# Mutations in a minibinder against a MarR family repressor

The target is the MarR family 2-MHQ and catechol resistance regulon transcriptional repressor from Microbacteriaceae.

Target sequence: MLRFIHAVAQEGAAELREFGLTPAQYQLLVQVGRRPGVAQWQLVEAFGVTKGNVSQLVKRLEQAGLVERARVKASDELSLTDSGRALLERVMPAHDEFMDRQFAALDRGELDTLMRLIMRLARP

Starting binder sequence: SSREEIYLKFLKEILSLLVEYVSFLDEFPDLDEDDKENRRSAFPRRIARAVRDFRDALDDLDDDDDDD

Computed backbone of the complex, before any changes:
């Protein structure tokens, strides 16, 4: 199971590179698109990476014209530009299709193994 | 069935979250021990939310079956 997940992660990153995105950049666009006005600190919390990592991601996407920020109190609030929305509308269906193909390759025994692993990780 | 559909949707969402987690480890290899601890704390919350949504979907099905 772990080798499969790592292989899917590597192939998914290669697919996203064809759109000019890293996995973290893609996920940032998805989160901002779902929650216009999301603050950078909320992204730090959600992704579990450093404040500097998120700041650099936001800066790169802003420079690419995909994300814009508005200063609200002590934090920047983020939203997609028209170009960011247009790119996400192209990439998200393609990436969903990729993930659907990976999921469809798992048999029932592998799905049961995935469930058992997750229930161990989700222990209160 | 609706129950099986909820099961498969949950597992697909979980697969996507695990792939994201691994992808971010590859993208940010320089995380120190404090950063790794923060990541260990943040990721389980996303998993827990998915589990809650799964349980809620099953409960909604059971409530429909139990209506008077």
């Amino acid at each position: 199971m772990l080798r499969f997940i790592h292989a899917v992660a590597q192939e998914g990153a290669a697919e996203l590179r064809e759109f000019g995105l890293t996995p973290a950049q893609y996920q940032l666009l998805v989160q901002v698109g779902r929650r216009p006005g999301v603050a950078q600190w909320q992204l730090v919390e959600a992704f579990g990476v450093t404040k500097g990592n998120v700041s650099q991601l936001v800066k790169r996407l802003e420079q690419a014209g995909l994300v814009e920020r508005a200063r609200v109190k002590a934090s920047d609030e983020l939203s997609l530009t028209d170009s960011g929305r247009a790119l996400l509308e192209r990439v998200m269906p393609a990436h969903d299709e990729f993930m659907d193909r990976q999921f469809a390759a798992l048999d029932r025994g592998e799905l049961d193994t995935l469930m058992r692993l997750i229930m161990r990780l989700a222990r209160p | 069935s609706s129950r099986e559909e909820i099961y498969l949707k949950f597992l697909k969402e979980i697969l996507s979250l695990l792939v994201e987690y691994v992808s971010f480890l590859d993208e940010f290899p320089d995380l120190d021990e404090d950063d790794k601890e923060n990541r260990r704390s943040a990721f389980p919350r996303r998993i827990a939310r998915a589990v809650r949504d799964f349980r809620d979907a099953l409960d909604d099905l059971d409530d429909d079956d139990d209506d008077d």

All structures and changes in binding described here are computed predictions, not measurements.

## Trial 1: P44R

P44R replaces a proline in the binder's second helix that makes no stable contact with the target. The mutation is predicted to be advantageous, and the variant becomes the current lead. R44 also lacks a stable partner, but binder R45 gains a hydrogen bond to the backbone of target E45 and binder I14 reaches target L114, while binder R39 loses its bond to the target F47 backbone. Removing proline may help indirectly by regularizing the helix.

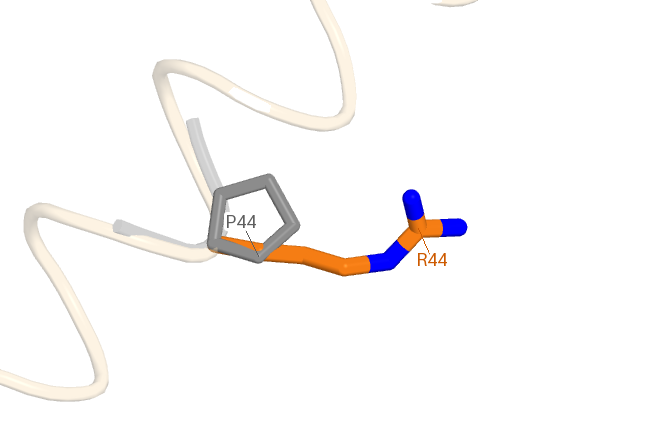
P44R, with the old side chain gray and the new one orange; target residues, blue in close-ups, are too distant to appear. Here and below, any dashes link polar atoms that lie close in one sampled model; a bond that most other predictions lack is treated as absent in the text.

## Trial 2: S16M

S16M lengthens a first-helix serine that grazes target M99. It is predicted to be tolerated, with no clear gain, and is not kept. M16 rests against target M99, but binder V51 loses target M119, which may offset the new contact.

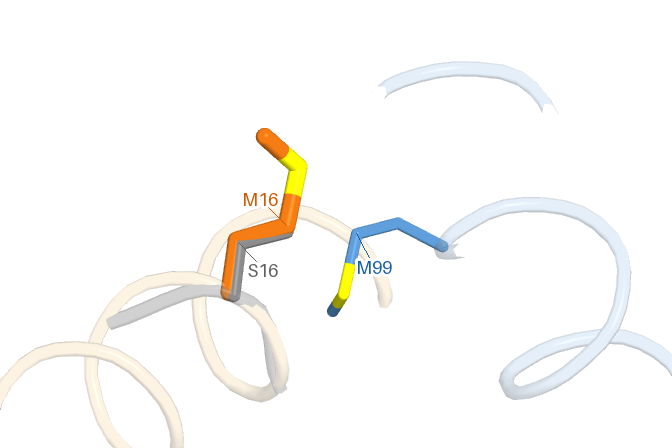
S16M beside target M99.

## Trial 3: Y7R

Y7R alters a first-helix tyrosine that hydrogen-bonds to target D112 and lies against M115. By the model, the variant is less likely to bind and is dropped. R7 retains target M115 and forms a salt bridge with D112, but sits near the target's positive R108. Repulsion, loss of the aromatic ring, or both may outweigh the salt bridge.

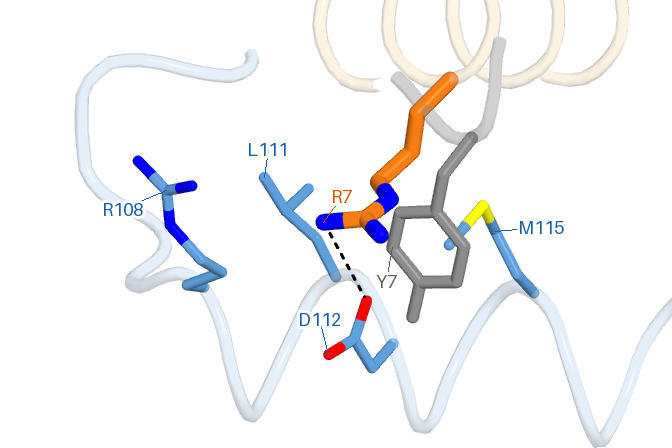
Y7R with target R108, L111, D112 and M115.

## Trial 4: K12E, E20R, E27I

These mutations all lie in the first helix. In the current lead, K12 pairs with target D100 and contacts F103, E20 meets target Q27, and E27 hydrogen-bonds to target T22 and the A24 backbone. The combination is predicted to be severely damaging and is discarded. The variant cannot be placed reliably on the target, so its contacts are unknown. Either charge reversal, or the removal of the E27 carboxylate, could contribute.

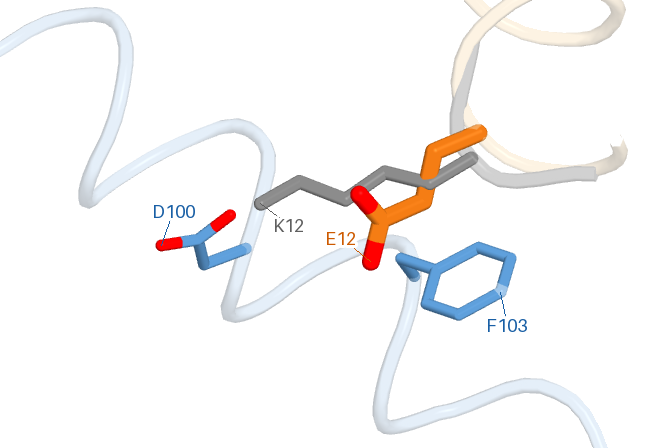
K12E near target D100 and F103, with the variant superimposed on the current lead's pose.

## Trial 5: S23F, N38Y

S23F and N38Y add aromatic rings where first-helix S23 contacts target P23 and second-helix N38 brushes target G48. The pair is predicted to be damaging, so the current lead stands. F23 spreads over target A9, G12, A13 and P23, and Y38 settles on target G48. However, binder E27 fits less closely against target T22 and binder R45 loses its hydrogen bond, suggesting that the added bulk disturbs neighboring interactions.

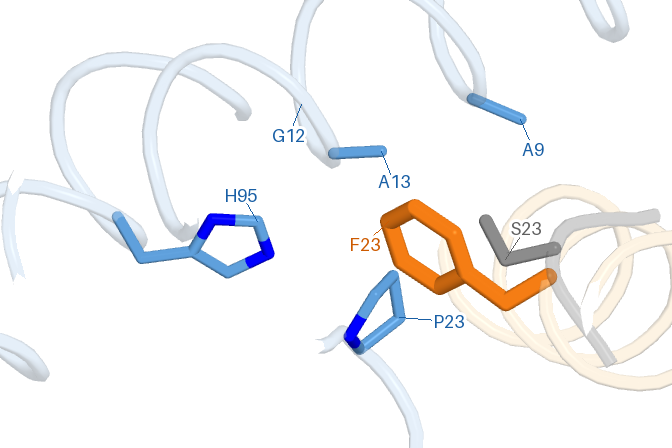
S23F among target A9, G12, A13, P23 and H95.

## Trial 6: N38S, V51T

N38S and V51T affect the second helix, where N38 skims target G48 and V51 sits against target M119 and A122. The variant is about as likely to bind as the current lead, by the model, and is not adopted. S38 remains peripheral, and T51 only grazes target I118 and M119. Close packing at binder position 51 appears dispensable.

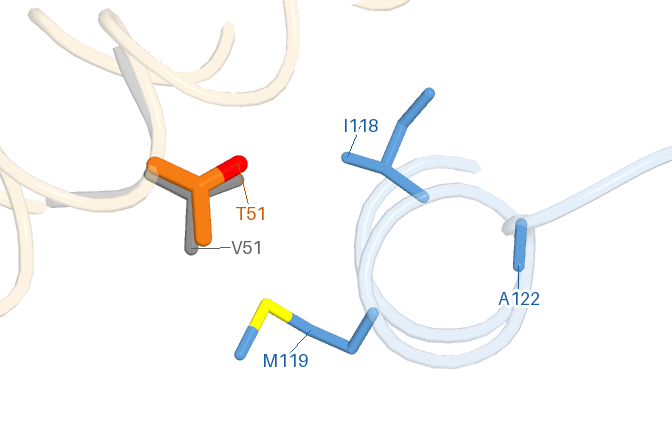
V51T with target I118, M119 and A122.

## Trial 7: S23D, F24L, R39I

Before these mutations, binder S23 contacts target P23, binder F24 nestles among target A24, Q27, F47 and V49, and second-helix R39 lies on target G48. The set is predicted to be tolerated, leaving the current lead unchanged. D23 and L24 keep the same partners, while I39 moves to target V49. Leucine seems able to supply much of the hydrophobic surface that phenylalanine provides.

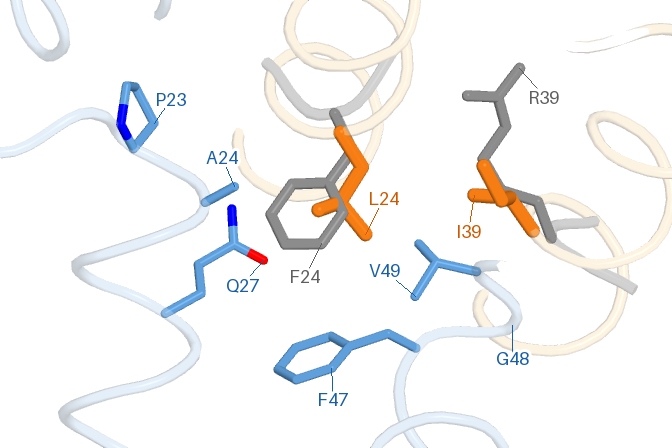
F24L and R39I with target P23, A24, Q27, F47, G48 and V49.

## Trial 8: E27G

E27G removes a side chain that lies against target T22 and A24, hydrogen-bonding to the former and to the backbone of the latter. This mutation alone is predicted to be damaging and is rejected. G27 makes no lasting target contact. The lost hydrogen bonds probably matter, since a carboxylate suits the start of a target helix, although glycine may also loosen the binder's own helix.

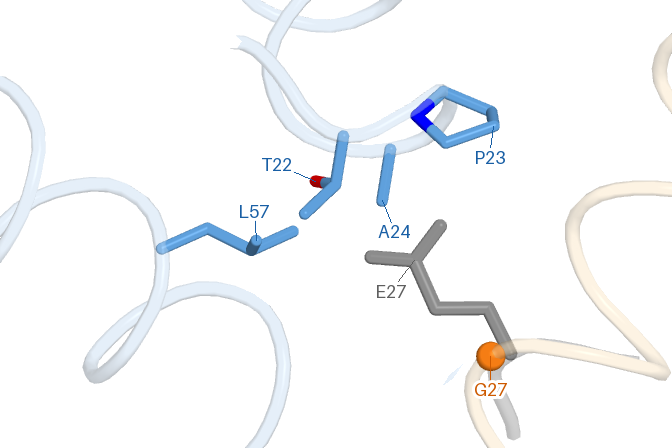
E27G beside target T22, P23, A24 and L57.

## Trial 9: Y7F, V19I, F24M

These conservative first-helix mutations affect Y7, which bonds to target D112; V19, which contacts target V8, A9 and M99; and F24, which meets target A24, Q27, F47 and V49. The model finds the variant less likely to bind, and it is set aside. F7 lacks the bonding hydroxyl, I19 keeps its partners, and M24 loses target Q27 and V49. Binder F10 and L11 also shed contacts. Several modest losses may add up, but no mutation is isolated.

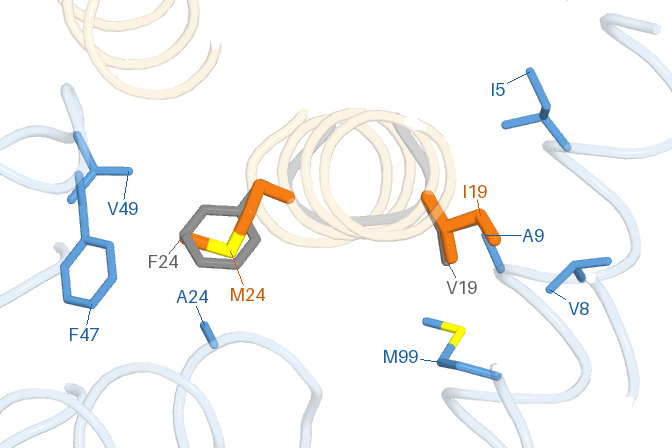
V19I and F24M with target I5, V8, A9, A24, F47, V49 and M99.

## Trial 10: Y7W

Y7W enlarges the binder ring that touches target M115 and bonds to D112. It is predicted to be tolerated, and the current lead retains tyrosine. W7 stays against target M115 without the hydrogen bond. Taken with Y7R, this suggests that an uncharged aromatic surface matters more here than a polar link to target D112.

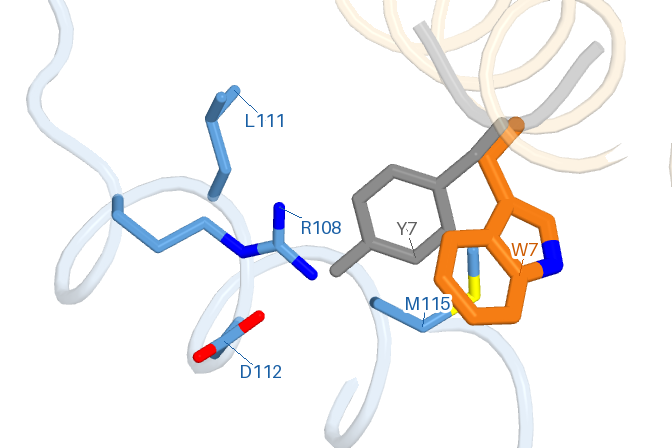
Y7W with target R108, L111, D112 and M115.

## Trial 11: V19A, E20D, R45Y

V19A and E20D shorten residues that contact target V8, A9 and M99, and target Q27, respectively. R45Y replaces the arginine bonded to the target E45 backbone. By the model, this variant is far less likely to bind, and it is discarded. A19 retains only target A9 and Y45 has no stable partner, although D20 hydrogen-bonds to target Q27. Reduced hydrophobic burial and the lost backbone bond are plausible causes that this trial cannot separate.

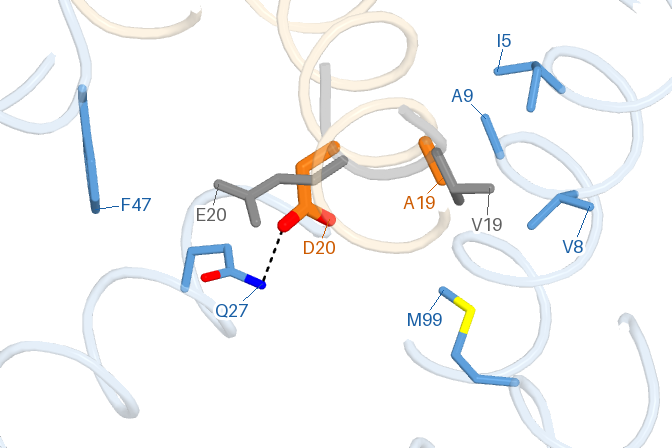
V19A and E20D with target I5, V8, A9, Q27, F47 and M99.

## Trial 12: E27L, F54L

E27L replaces the glutamate bonded to target T22 and A24, and F54L replaces a second-helix ring resting on target M115. Together they are predicted to be strongly damaging, and neither is kept. L27 merely brushes target A24, as L54 does target M115 and M119. The result fits a need for hydrogen bonding at binder position 27, though looser packing at 54 may share responsibility.

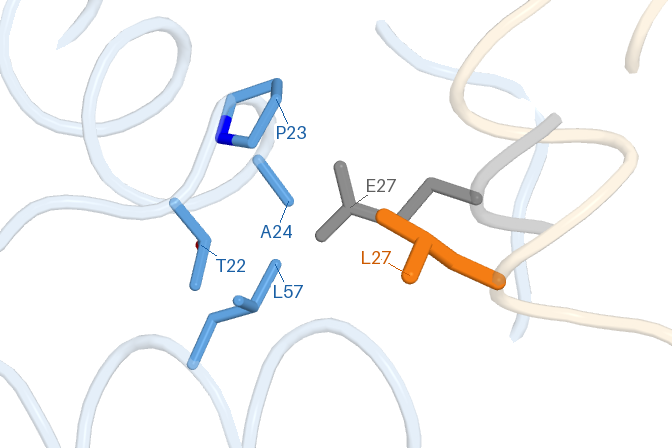
E27L near target T22, P23, A24 and L57.

## Trial 13: A48R, F54Y

In the second helix, A48R extends a residue with no stable target contact, and F54Y adds a hydroxyl to the ring on target M115. The variant is more likely to bind, by the model, and becomes the current lead. R48 lies along target A122 and hydrogen-bonds to the R123 backbone, while Y54 spans target M115 and M119. Either mutation could help by engaging more of the target's C-terminal region.

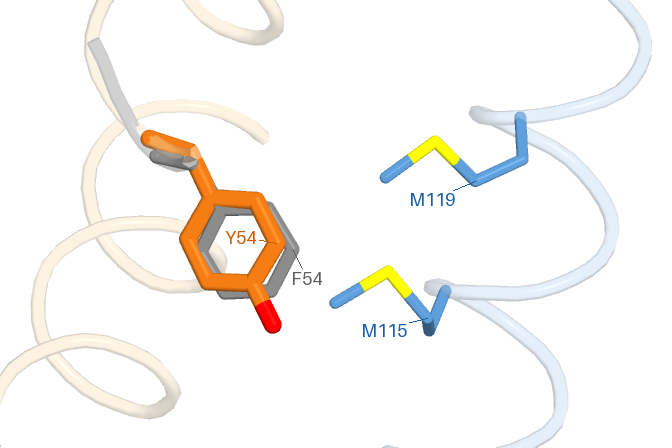
F54Y with target M115 and M119.

## Trial 14: F28Y, V51A

F28Y modifies a binder loop residue touching target A24, V49, N53 and L57, while V51A trims the valine against target M119 and A122. The pair is predicted to be tolerated but is not carried forward. Y28 keeps only target A24, A51 makes glancing contact, and binder F24 loses target Q27 and F47. The contacts do not explain why these losses cost so little.

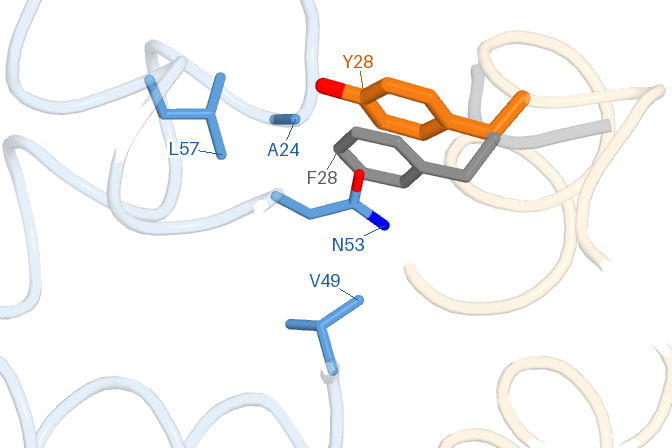
F28Y with target A24, V49, N53 and L57.

## Trial 15: I14A, S23N, R39I

In the current lead, first-helix I14 contacts target L114 and I118, binder S23 meets target P23, and binder R39 shares a backbone hydrogen bond with target G48. Combining I14A, S23N and R39I is predicted to be advantageous, and all enter the current lead. A14 retains target I118, N23 adds target A9, and I39 shifts to target V49. Binder F10, A42 and R44 gain target I118, F47 and the L121 backbone, respectively. The helices may settle into a closer fit, but no single mutation can be credited; R39I also appears in the neutral trial 7.

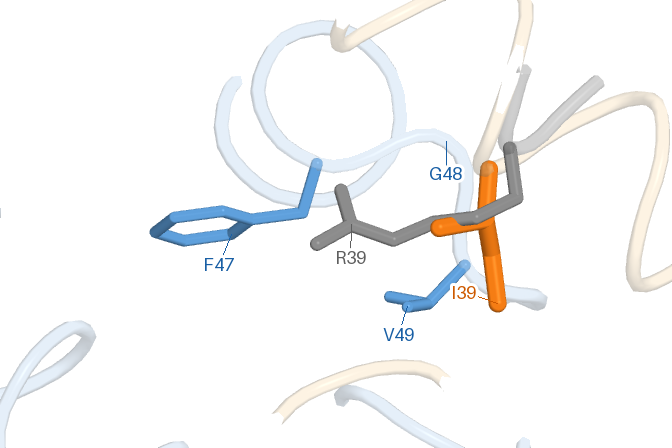
R39I beside target F47, G48 and V49.

## Trial 16: E4P, K12L

E4P and K12L replace first-helix residues that form salt bridges with target R108 and D100, respectively. By the model, the likelihood of binding is essentially unchanged, and the current lead stays. P4 has no stable partner, while L12 preserves lysine's contact with target F103. Both salt bridges appear expendable, perhaps because water competes for these charges.

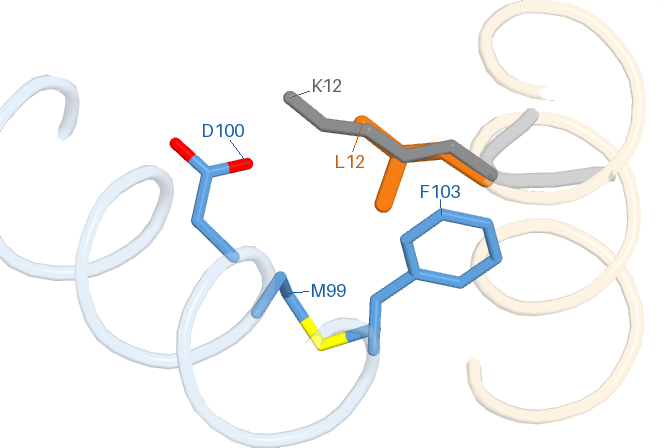
K12L with target M99, D100 and F103.

## Trial 17: E4Y, L18A, A42H

These mutations affect binder E4, paired with target R108; first-helix L18, against target I5 and I118; and second-helix A42, against target F47. The set is predicted to be damaging and is dropped. Y4 skims target R108 and L111, and A18 loses target I118. H42 bonds to the target A46 backbone, but binder R45 loses its own bond to the target. Since trial 16 tolerates losing E4, a cavity at 18 or crowding at 42 is the likelier cause.

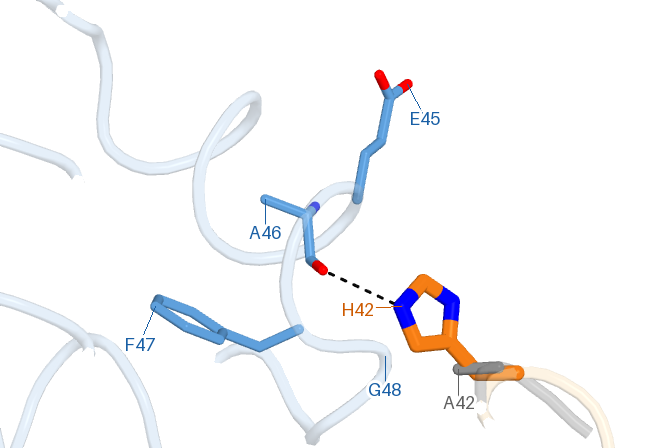
A42H with target E45, A46, F47 and G48.

## Trial 18: L8M, D35Q

L8M changes a first-helix leucine on target F103, and D35Q changes a second-helix aspartate that grazes target G48 and T50. The combination is predicted to be tolerated and is not adopted. M8 additionally reaches target L111, and Q35 rests on target T50. These gains may be offset by the cost of ordering more flexible side chains.

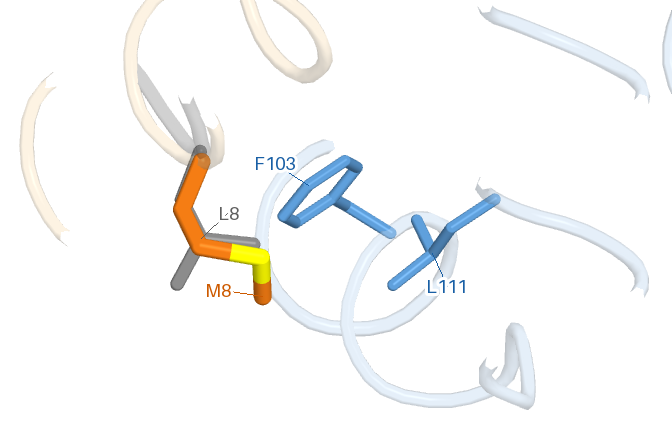
L8M beside target F103 and L111.

## Final design and target preferences

The best design is the lead from trial 15, carrying I14A, S23N, R39I, P44R, A48R and F54Y. By the model, it is far more likely to bind than the starting design, and its interface is predicted with confidence.

Final binder sequence: SSREEIYLKFLKEALSLLVEYVNFLDEFPDLDEDDKENIRSAFRRRIRRAVRDYRDALDDLDDDDDDD

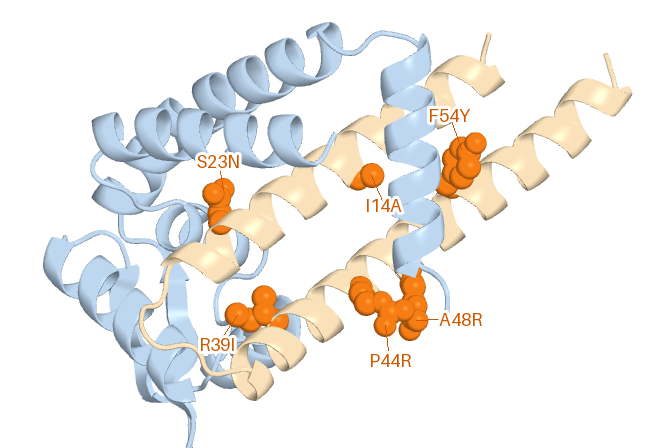
The final complex, with the target pale blue, the binder pale orange and the side chains that differ from the start as orange spheres.

The predictions favor a hydrophobic face on the binder's first helix. Binder F10, L11 and L15, never mutated here, cover target residues including M99, F103, M115 and I118, while binder L18 and V19 meet target I5, V8 and A9. Binder position 7 suits tyrosine or tryptophan, 23 a small polar residue, and 24 phenylalanine or leucine. Binder E27 is the clearest polar anchor, as every variant replacing it is predicted to be less likely to bind.

On the second helix, the predictions favor arginine over proline at 44 and designs in which R44, R45 and R48 reach the target backbone. I39 and Y54 supply nonpolar contact, although their support comes only from combined mutations. The salt bridges of binder E4 and K12 and close packing at V51 appear optional. The predictions argue against arginine at 7 and loss of glutamate at 27 and, less certainly, against a bulky ring at 23 or alanine at 18 or 19.